Engineer: The target is the bacterial hydrogenase maturation factor HypA: MHELAIGRALLDQVVVVAAQRRARAVTGITLQIGPLSGIEPALLRAAYEQLRIDTVAEHARLVITSMPVRIRCDACGTESNAAANRLVCARCGSAHTILLGGDEMLIESVDLIFG

The starting nanobody, numbered sequentially along its chain, is: EVQLVESGGGVVQPGGSLRLSCAASGFTLSEYTMYWYRQAAGIERELIASIGSGNILFYVDSVKGRFTISRDNSENTMYLQMNSLRAEDTGLYYCARGKAKVFTSAGFINDDSYYWGQGTLVTVSS

In silico complex, binder last:
Amino acid sequence: MHELAIGRALLDQVVVVAAQRRARAVTGITLQIGPLSGIEPALLRAAYEQLRIDTVAEHARLVITSMPVRIRCDACGTESNAAANRLVCARCGSAHTILLGGDEMLIESVDLIFG
Amino acid sequence: EVQLVESGGGVVQPGGSLRLSCAASGFTLSEYTMYWYRQAAGIERELIASIGSGNILFYVDSVKGRFTISRDNSENTMYLQMNSLRAEDTGLYYCARGKAKVFTSAGFINDDSYYWGQGTLVTVSS
Repeated sequence: MHELAIGRALLDQVVVVAAQRRARAVTGITLQIGPLSGIEPALLRAAYEQLRIDTVAEHARLVITSMPVRIRCDACGTESNAAANRLVCARCGSAHTILLGGDEMLIESVDLIFG
Repeated sequence: EVQLVESGGGVVQPGGSLRLSCAASGFTLSEYTMYWYRQAAGIERELIASIGSGNILFYVDSVKGRFTISRDNSENTMYLQMNSLRAEDTGLYYCARGKAKVFTSAGFINDDSYYWGQGTLVTVSS
């Protein structure tokens, strides 16, 4: 499952963060998921619930928020938010746009406790 | 043979910018979580940013909003764009390949090897 692979990568990255800080445990993970990332938040949460067992993040809450799709218009230069299924300039309506963001996932924060 | 080669370091004034590159050979960069670490004189190497499967990005607080990690799979190269540089950003910057591969159509492939580049020096001084 695509989200199982993503969830494993997420936990691997979180484990490295915790190890770097010599944390005793992870208590929270906050993610921003872009609409164009190809990641289904509900499926990622389901994968996370299975994968966190026996890790430093076993009891960490997972908070998932959305990030906007951002574009720059080649016609008028305006940077704006766009719908994931309609990448058009909010100012002039041109479809000649460059994607600036919204196709990624960001680990916004990792909450740690120290021993 | 797995190799990671960093480049792009140099001397820059506070507030300046640099772009670091990490060229990978011997493996497909997009199949691994990739990391940037830095080491200032007299301290241990610290993680500063990572990019994982699905373009999962992480940044430590000290670089958030100033640094951007990215990769170009066609060139098998990872980048670190460093803006608004500060004196405390001075150090030797390493890229590293993580241990686990992402899932493929053939299933999960776990490679426990951790590989480091040689490092590229960044000096931020007035």

Analyst: All structures and binding effects here are computed, not measured.

Engineer: If the binder carried N55R, would its binding to HypA get stronger?

Analyst: No, it is predicted to weaken sharply. The binder's Asn55, in CDR2, makes a backbone-to-backbone hydrogen bond with HypA's Met105. With arginine, no reliable complex emerges. Replacing asparagine may disturb the loop shape that this bond requires.

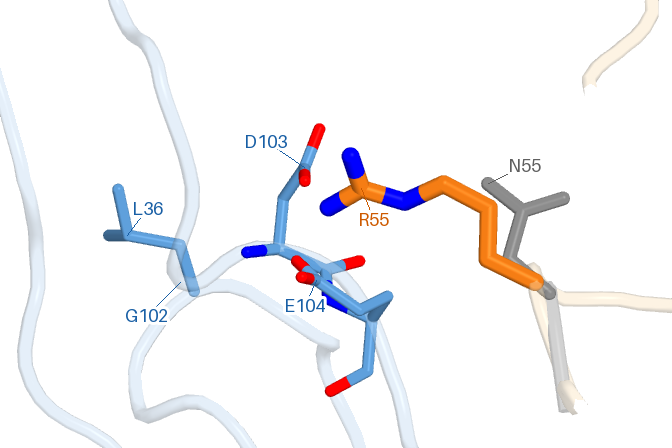
N55R near HypA's Leu36, Gly102, Asp103 and Glu104, with the old side chain gray, the new one orange and target residues blue. Throughout, dashed lines are the polar contacts of just the one model drawn; the description keeps to bonds found in a majority of the models.

Engineer: How would you characterise the impact of F58S on the bound state?

Analyst: The modelled bound state is strongly destabilised. Phe58 in CDR2 rests against HypA's Val17 and Ile107, bridging a helix and a strand. Small, polar serine probably cannot cover that hydrophobic surface, and the binder's placement becomes uncertain. The starting design remains the current lead.

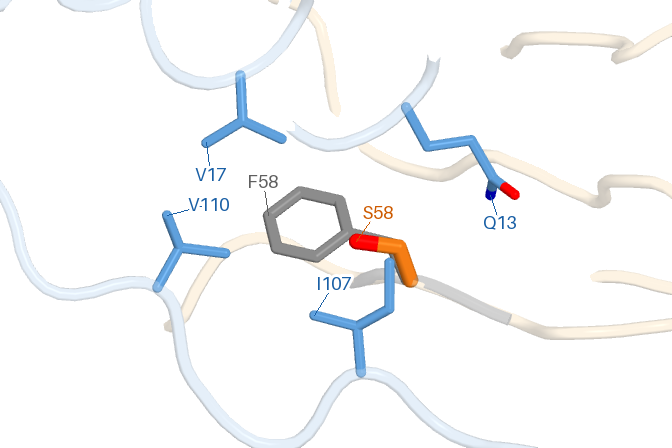
F58S beside HypA's Gln13, Val17, Ile107 and Val110.

Engineer: Is binding preserved, improved, or reduced following I56V?

Analyst: Greatly reduced, in the prediction. The binder's Ile56 nestles among HypA's Ile6, Ala9, Leu10, Gln13, Met105 and Ile107, and its backbone hydrogen-bonds to Gln13. Valine is only one carbon smaller, yet gives no dependable pose, suggesting that this pocket needs a close fit.

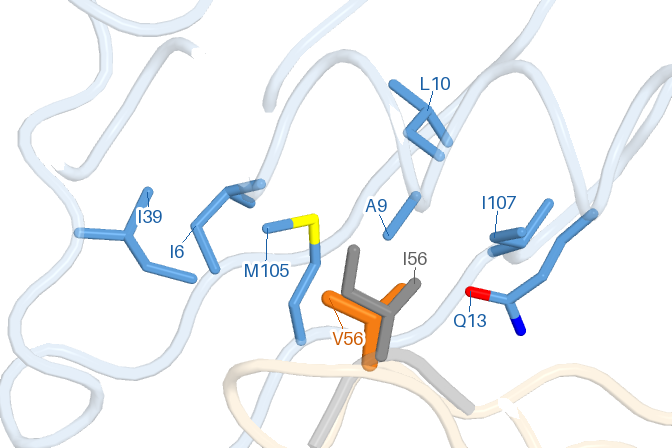
I56V among HypA's Ile6, Leu10, Gln13, Met105 and Ile107.

Engineer: Does N55S weaken binding?

Analyst: Yes, predicted binding falls steeply. The binder no longer settles convincingly, so its backbone bond to HypA's Met105 cannot be confirmed. Serine is small and polar, so excess bulk cannot be the whole problem at this position. Asparagine readily adopts unusual turn geometries, which may matter here.

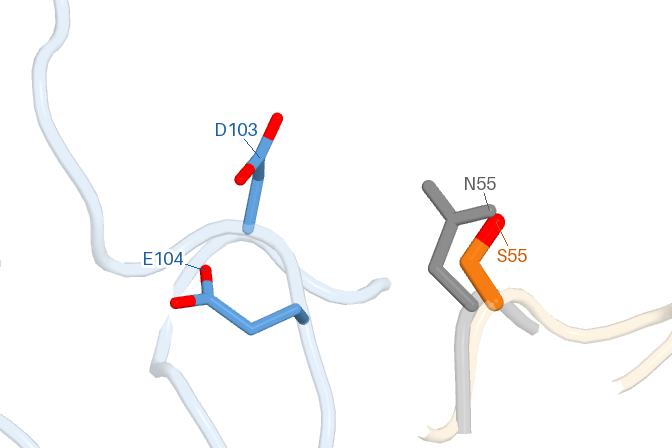
N55S next to HypA's Asp103 and Glu104.

Engineer: If the current lead acquires L57N, which direction would binding move?

Analyst: Far downward, by the prediction. Leu57 in CDR2 lies against HypA's Glu104 while its backbone pairs with those of Met105 and Ile107, as in a beta sheet. The variant has no well-defined pose. Polar asparagine may lack the side-chain fit that supports this pairing.

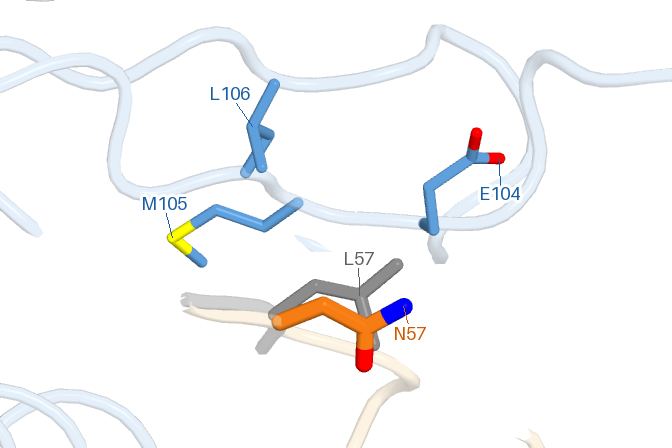
L57N alongside HypA's Glu104, Met105 and Leu106.

Engineer: Would the binder hold HypA more strongly with N55H?

Analyst: No, it is expected to hold much more weakly. Histidine can form hydrogen bonds much as asparagine does, but the arrangement pairing this residue with HypA's Met105 becomes unreliable. Together with arginine and serine, this points to a need for asparagine's particular shape or backbone preference.

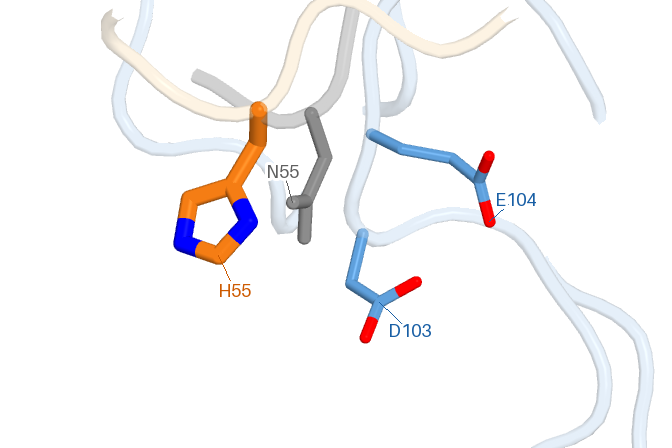
N55H near HypA's Asp103 and Glu104.

Engineer: What does F58D do to the bound state?

Analyst: It severely destabilises the computed complex, leaving no trustworthy placement. Aspartate would put a charge where the binder's ring covers HypA's Val17 and Ile107. Burying a carboxylate is costly, though the serine result suggests that losing the ring is damaging enough.

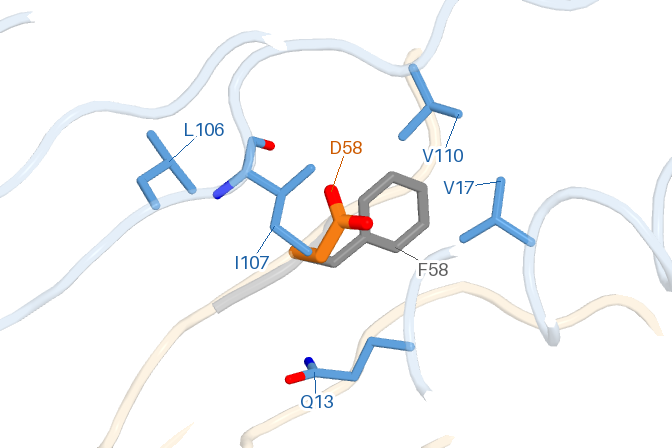
F58D with HypA's Gln13, Val17, Leu106, Ile107 and Val110.

Engineer: Following L57I, is binding preserved, improved, or reduced?

Analyst: Predicted binding is heavily reduced, and no clear pose remains. Isoleucine is hydrophobic and suits strands, so those properties alone cannot explain this position. Leucine's shape, branching farther from the backbone, may fit better against HypA's Glu104 while allowing the pairing with Met105 and Ile107.

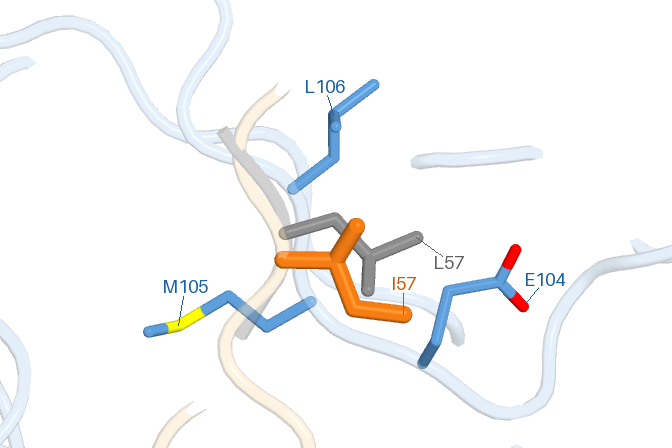
L57I beside HypA's Glu104, Met105 and Leu106.

Engineer: Does S53R weaken binding?

Analyst: Yes, substantially, according to the prediction. Ser53 in CDR2 only grazes HypA's Ile6 and Ala9, yet with arginine the binder cannot be placed with confidence. Such light contacts do not explain so large a loss.

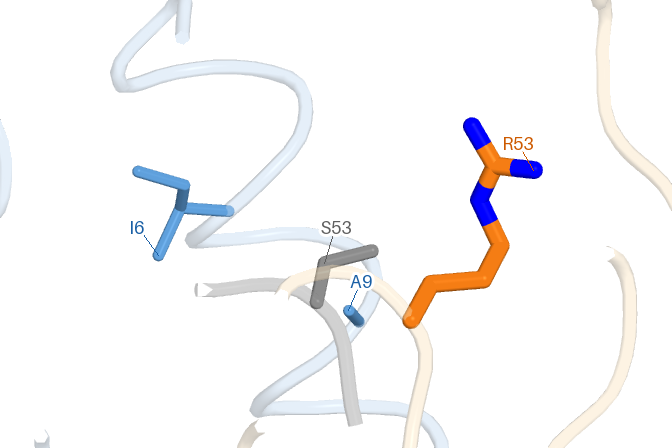
S53R near HypA's Ile6 and Ala9.

Engineer: Suppose the current lead acquires F58E. Which way does binding move?

Analyst: Steeply downward, the prediction says. Glutamate reaches farther than aspartate, but it still offers a charge in place of the ring covering HypA's Val17 and Ile107, and no convincing complex forms. All three replacements are consistent with a need for a large hydrophobic side chain here.

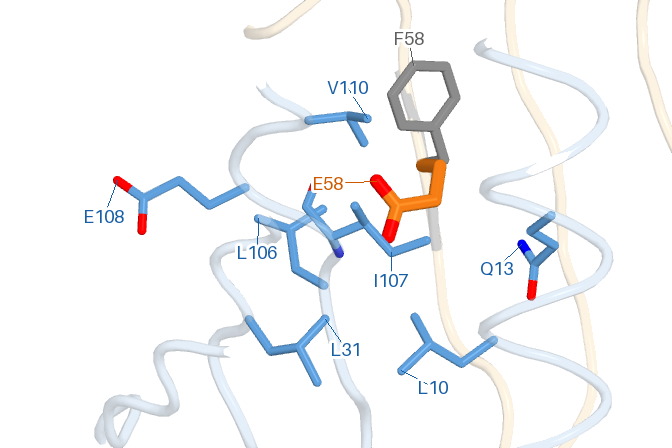
F58E among HypA's Leu10, Gln13, Leu31, Ile107 and Val110.

Engineer: If the binder carried V102G, would binding get stronger?

Analyst: Yes, it is predicted to get stronger. The binder's Val102, in CDR3, has no lasting contact with the target, while glycine brushes HypA's Arg8. That seems too little to account for the gain, but removing valine's branched side chain may let the loop settle more comfortably. V102G is carried forward in the current lead.

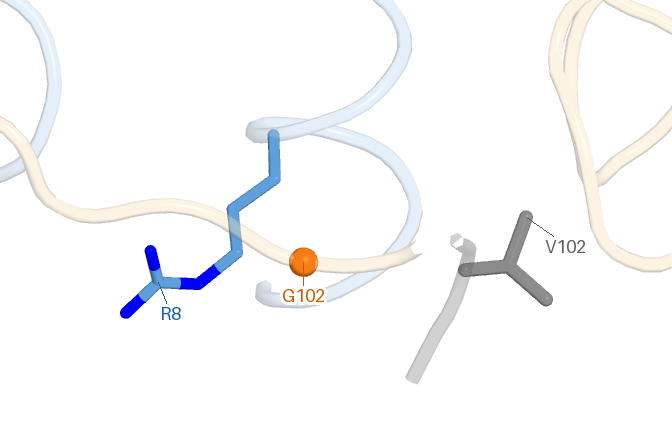
V102G near HypA's Arg8.

Engineer: How does F108D affect the bound state?

Analyst: The modelled bound state is greatly stabilised. Neither phenylalanine nor aspartate at this CDR3 position stays in touch with HypA, so the effect appears indirect. The binder's Thr104 now rests on HypA's Thr55 and pairs backbone to backbone with Val56. The backbone of framework Leu47 gains a hydrogen bond to HypA's Gln20, while the binder's Asn55 stops leaning on HypA's Glu104. Aspartate may favor a loop shape that brings CDR3 against the target. The current lead now carries V102G/F108D.

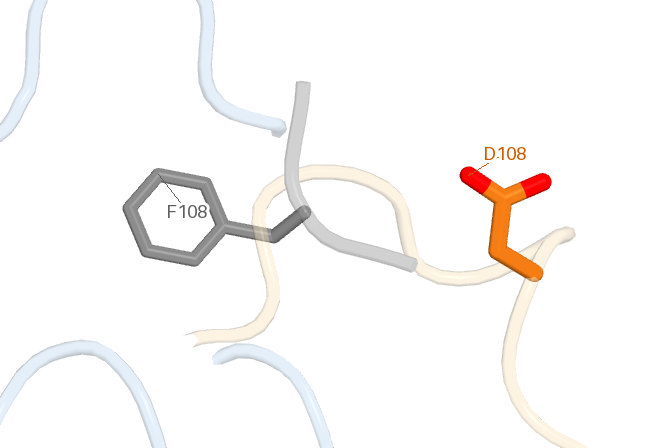
F108D, with no HypA residue close enough to be drawn.

Engineer: Is binding preserved, improved, or reduced with I56Y?

Analyst: Sharply reduced, in the prediction, and the binder's position becomes doubtful. Tyrosine is probably too large for the space that Ile56 fills between HypA's helix, around Leu10, and its strand at Met105 and Ile107. Since smaller valine also fares badly, the pocket appears selective for size and shape.

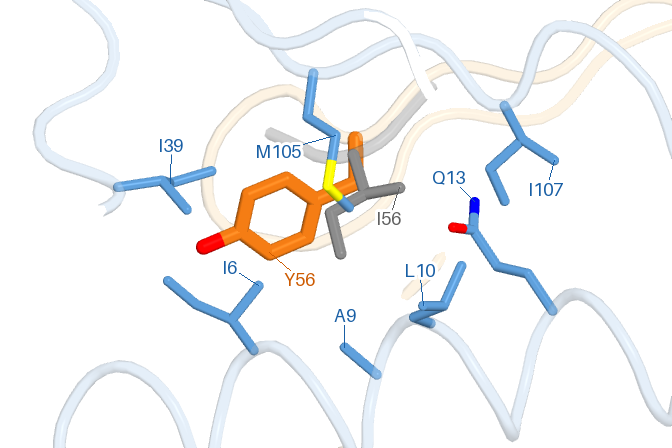
I56Y among HypA's Ile6, Ala9, Leu10, Gln13, Met105 and Ile107.

Engineer: Does G102D weaken binding?

Analyst: No, computed binding looks about the same. The binder's Gly102 skims HypA's Arg8 and Asp12, whereas aspartate keeps no regular contact. The binder's Thr104 loses its hold on HypA's Thr55 and Val56, and its Ala106 leaves HypA's Ala18. These losses cost little, which suggests that the Thr104 contacts alone do not explain the gain from F108D. The current lead keeps glycine.

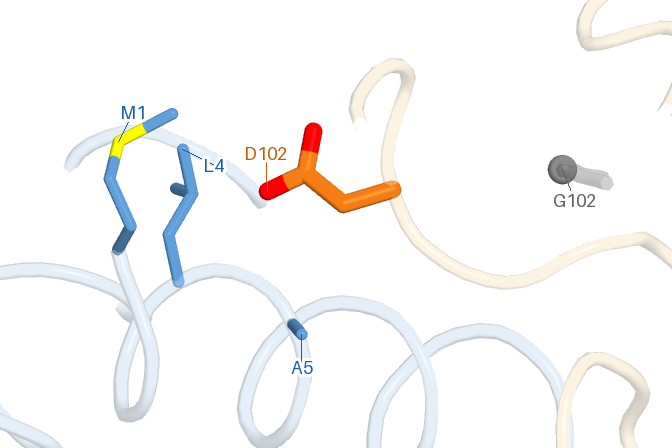
G102D near HypA's Met1, Leu4 and Ala5.

Engineer: If the current lead acquires Y114F, where would binding go?

Analyst: Probably nowhere; the prediction stays flat. Tyr114 in CDR3 just reaches HypA's Val16, and phenylalanine, lacking the hydroxyl, sits against it more fully. A nonpolar ring suits valine, but the closer contact brings no clear benefit, so the mutation is not kept.

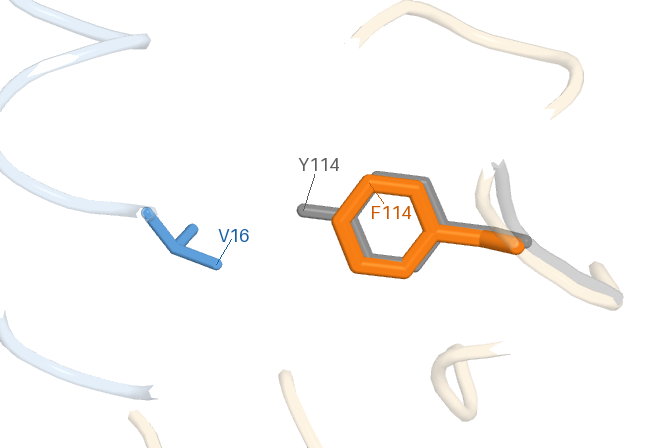
Y114F beside HypA's Val16.

Engineer: Would G102N make binding stronger?

Analyst: No, it is expected to stay about the same. Asparagine lies against HypA's Arg8 more closely than glycine does, while the binder's Thr104 again loses its contacts with HypA's Thr55 and Val56. Glycine, aspartate and asparagine all tolerate turn geometries that valine disfavors, which may be why they fare alike. Glycine stays.

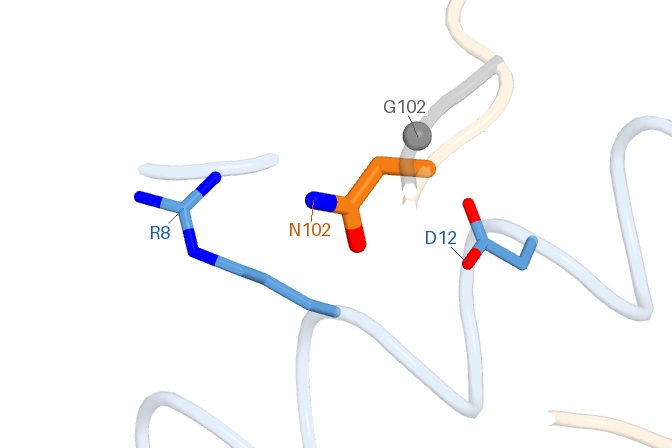
G102N next to HypA's Arg8 and Asp12.

Engineer: What is the impact of S53R on the bound state, now that the current lead carries V102G/F108D?

Analyst: Its predicted stability is essentially unaltered. Arginine grazes HypA's Ala5 as well as the Ile6 and Ala9 that serine reaches, and the binder's Thr104 loses its backbone bond to HypA's Val56. The same mutation is very damaging in the starting design, so the altered CDR3 may make the complex more tolerant. This step leaves the current lead unchanged.

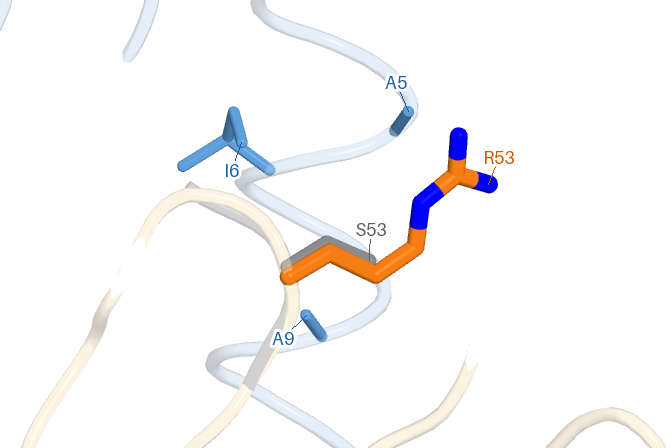
S53R near HypA's Ala5, Ile6 and Ala9.

Engineer: Following I51V, is binding preserved, improved, or reduced?

Analyst: Preserved, according to the prediction. Ile51 in CDR2 makes only glancing contact with HypA's Gln13, as does valine, and the binder's Asn55 regains its contact with HypA's Glu104. Losing a carbon probably matters little this far toward the edge of the interface. The mutation is not carried forward.

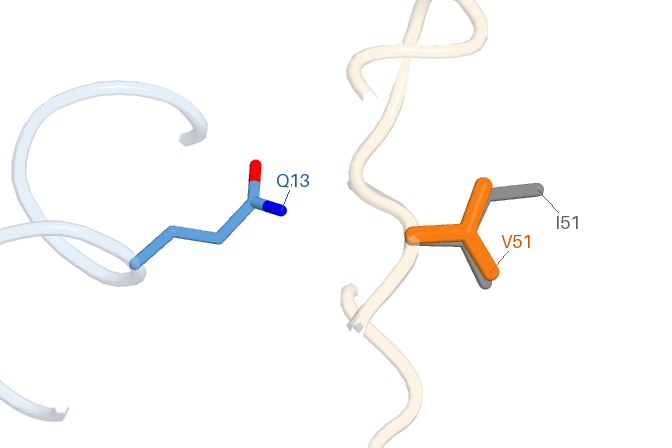
I51V beside HypA's Gln13.

Engineer: Which design is best overall?

Analyst: The one carrying V102G/F108D, which is predicted to bind far better than the start, with a confidently modelled interface: EVQLVESGGGVVQPGGSLRLSCAASGFTLSEYTMYWYRQAAGIERELIASIGSGNILFYVDSVKGRFTISRDNSENTMYLQMNSLRAEDTGLYYCARGKAKGFTSAGDINDDSYYWGQGTLVTVSS

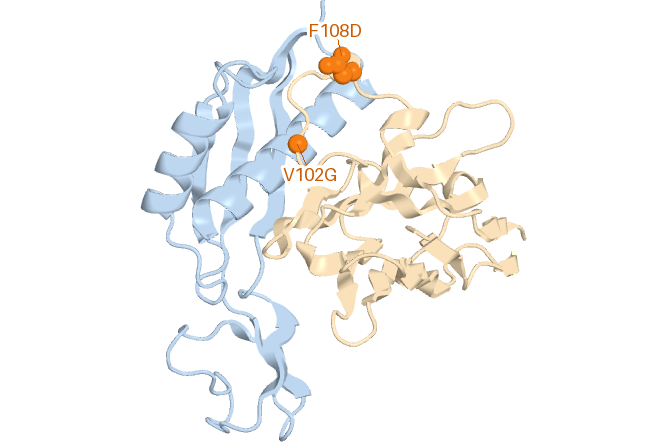
The final complex, with HypA pale blue, the binder pale orange and the V102G/F108D positions as orange spheres.

Engineer: What does HypA want from a binder?

Analyst: The predictions favor a CDR2 that pairs its backbone with HypA's strand at Met105 and Ile107 and fills the hydrophobic groove between that strand and the neighboring helix. On the binder, that means Asn55 for the likely turn, Ile56 for a close pocket fit, Leu57 along the strand, and the ring of Phe58 over HypA's Val17 and Ile107. The binder's Tyr59 and Lys64 extend the contact to HypA's Leu106 and the backbone of Glu108.

Along the helix, the binder's small polar Thr33 and Ser50 meet HypA's Gln13, and its Tyr35 covers HypA's Val16. Framework Leu47 engages HypA's Gln20, and framework Glu44 forms a salt bridge with HypA's Arg22. From CDR3, nonpolar Phe103, Ala106 and Ile109 cover the target helix from Asp12 to Ala19, while Thr104 reaches HypA's Thr55 and Val56. These supporting roles are inferred from contacts alone.

The predictions also favor glycine, aspartate or asparagine at binder position 102 and aspartate over phenylalanine at 108, probably for their effect on loop shape. They disfavor shrinking or enlarging Ile56, putting small polar or acidic residues in place of Phe58, and replacing Asn55 or Leu57, even with similar side chains.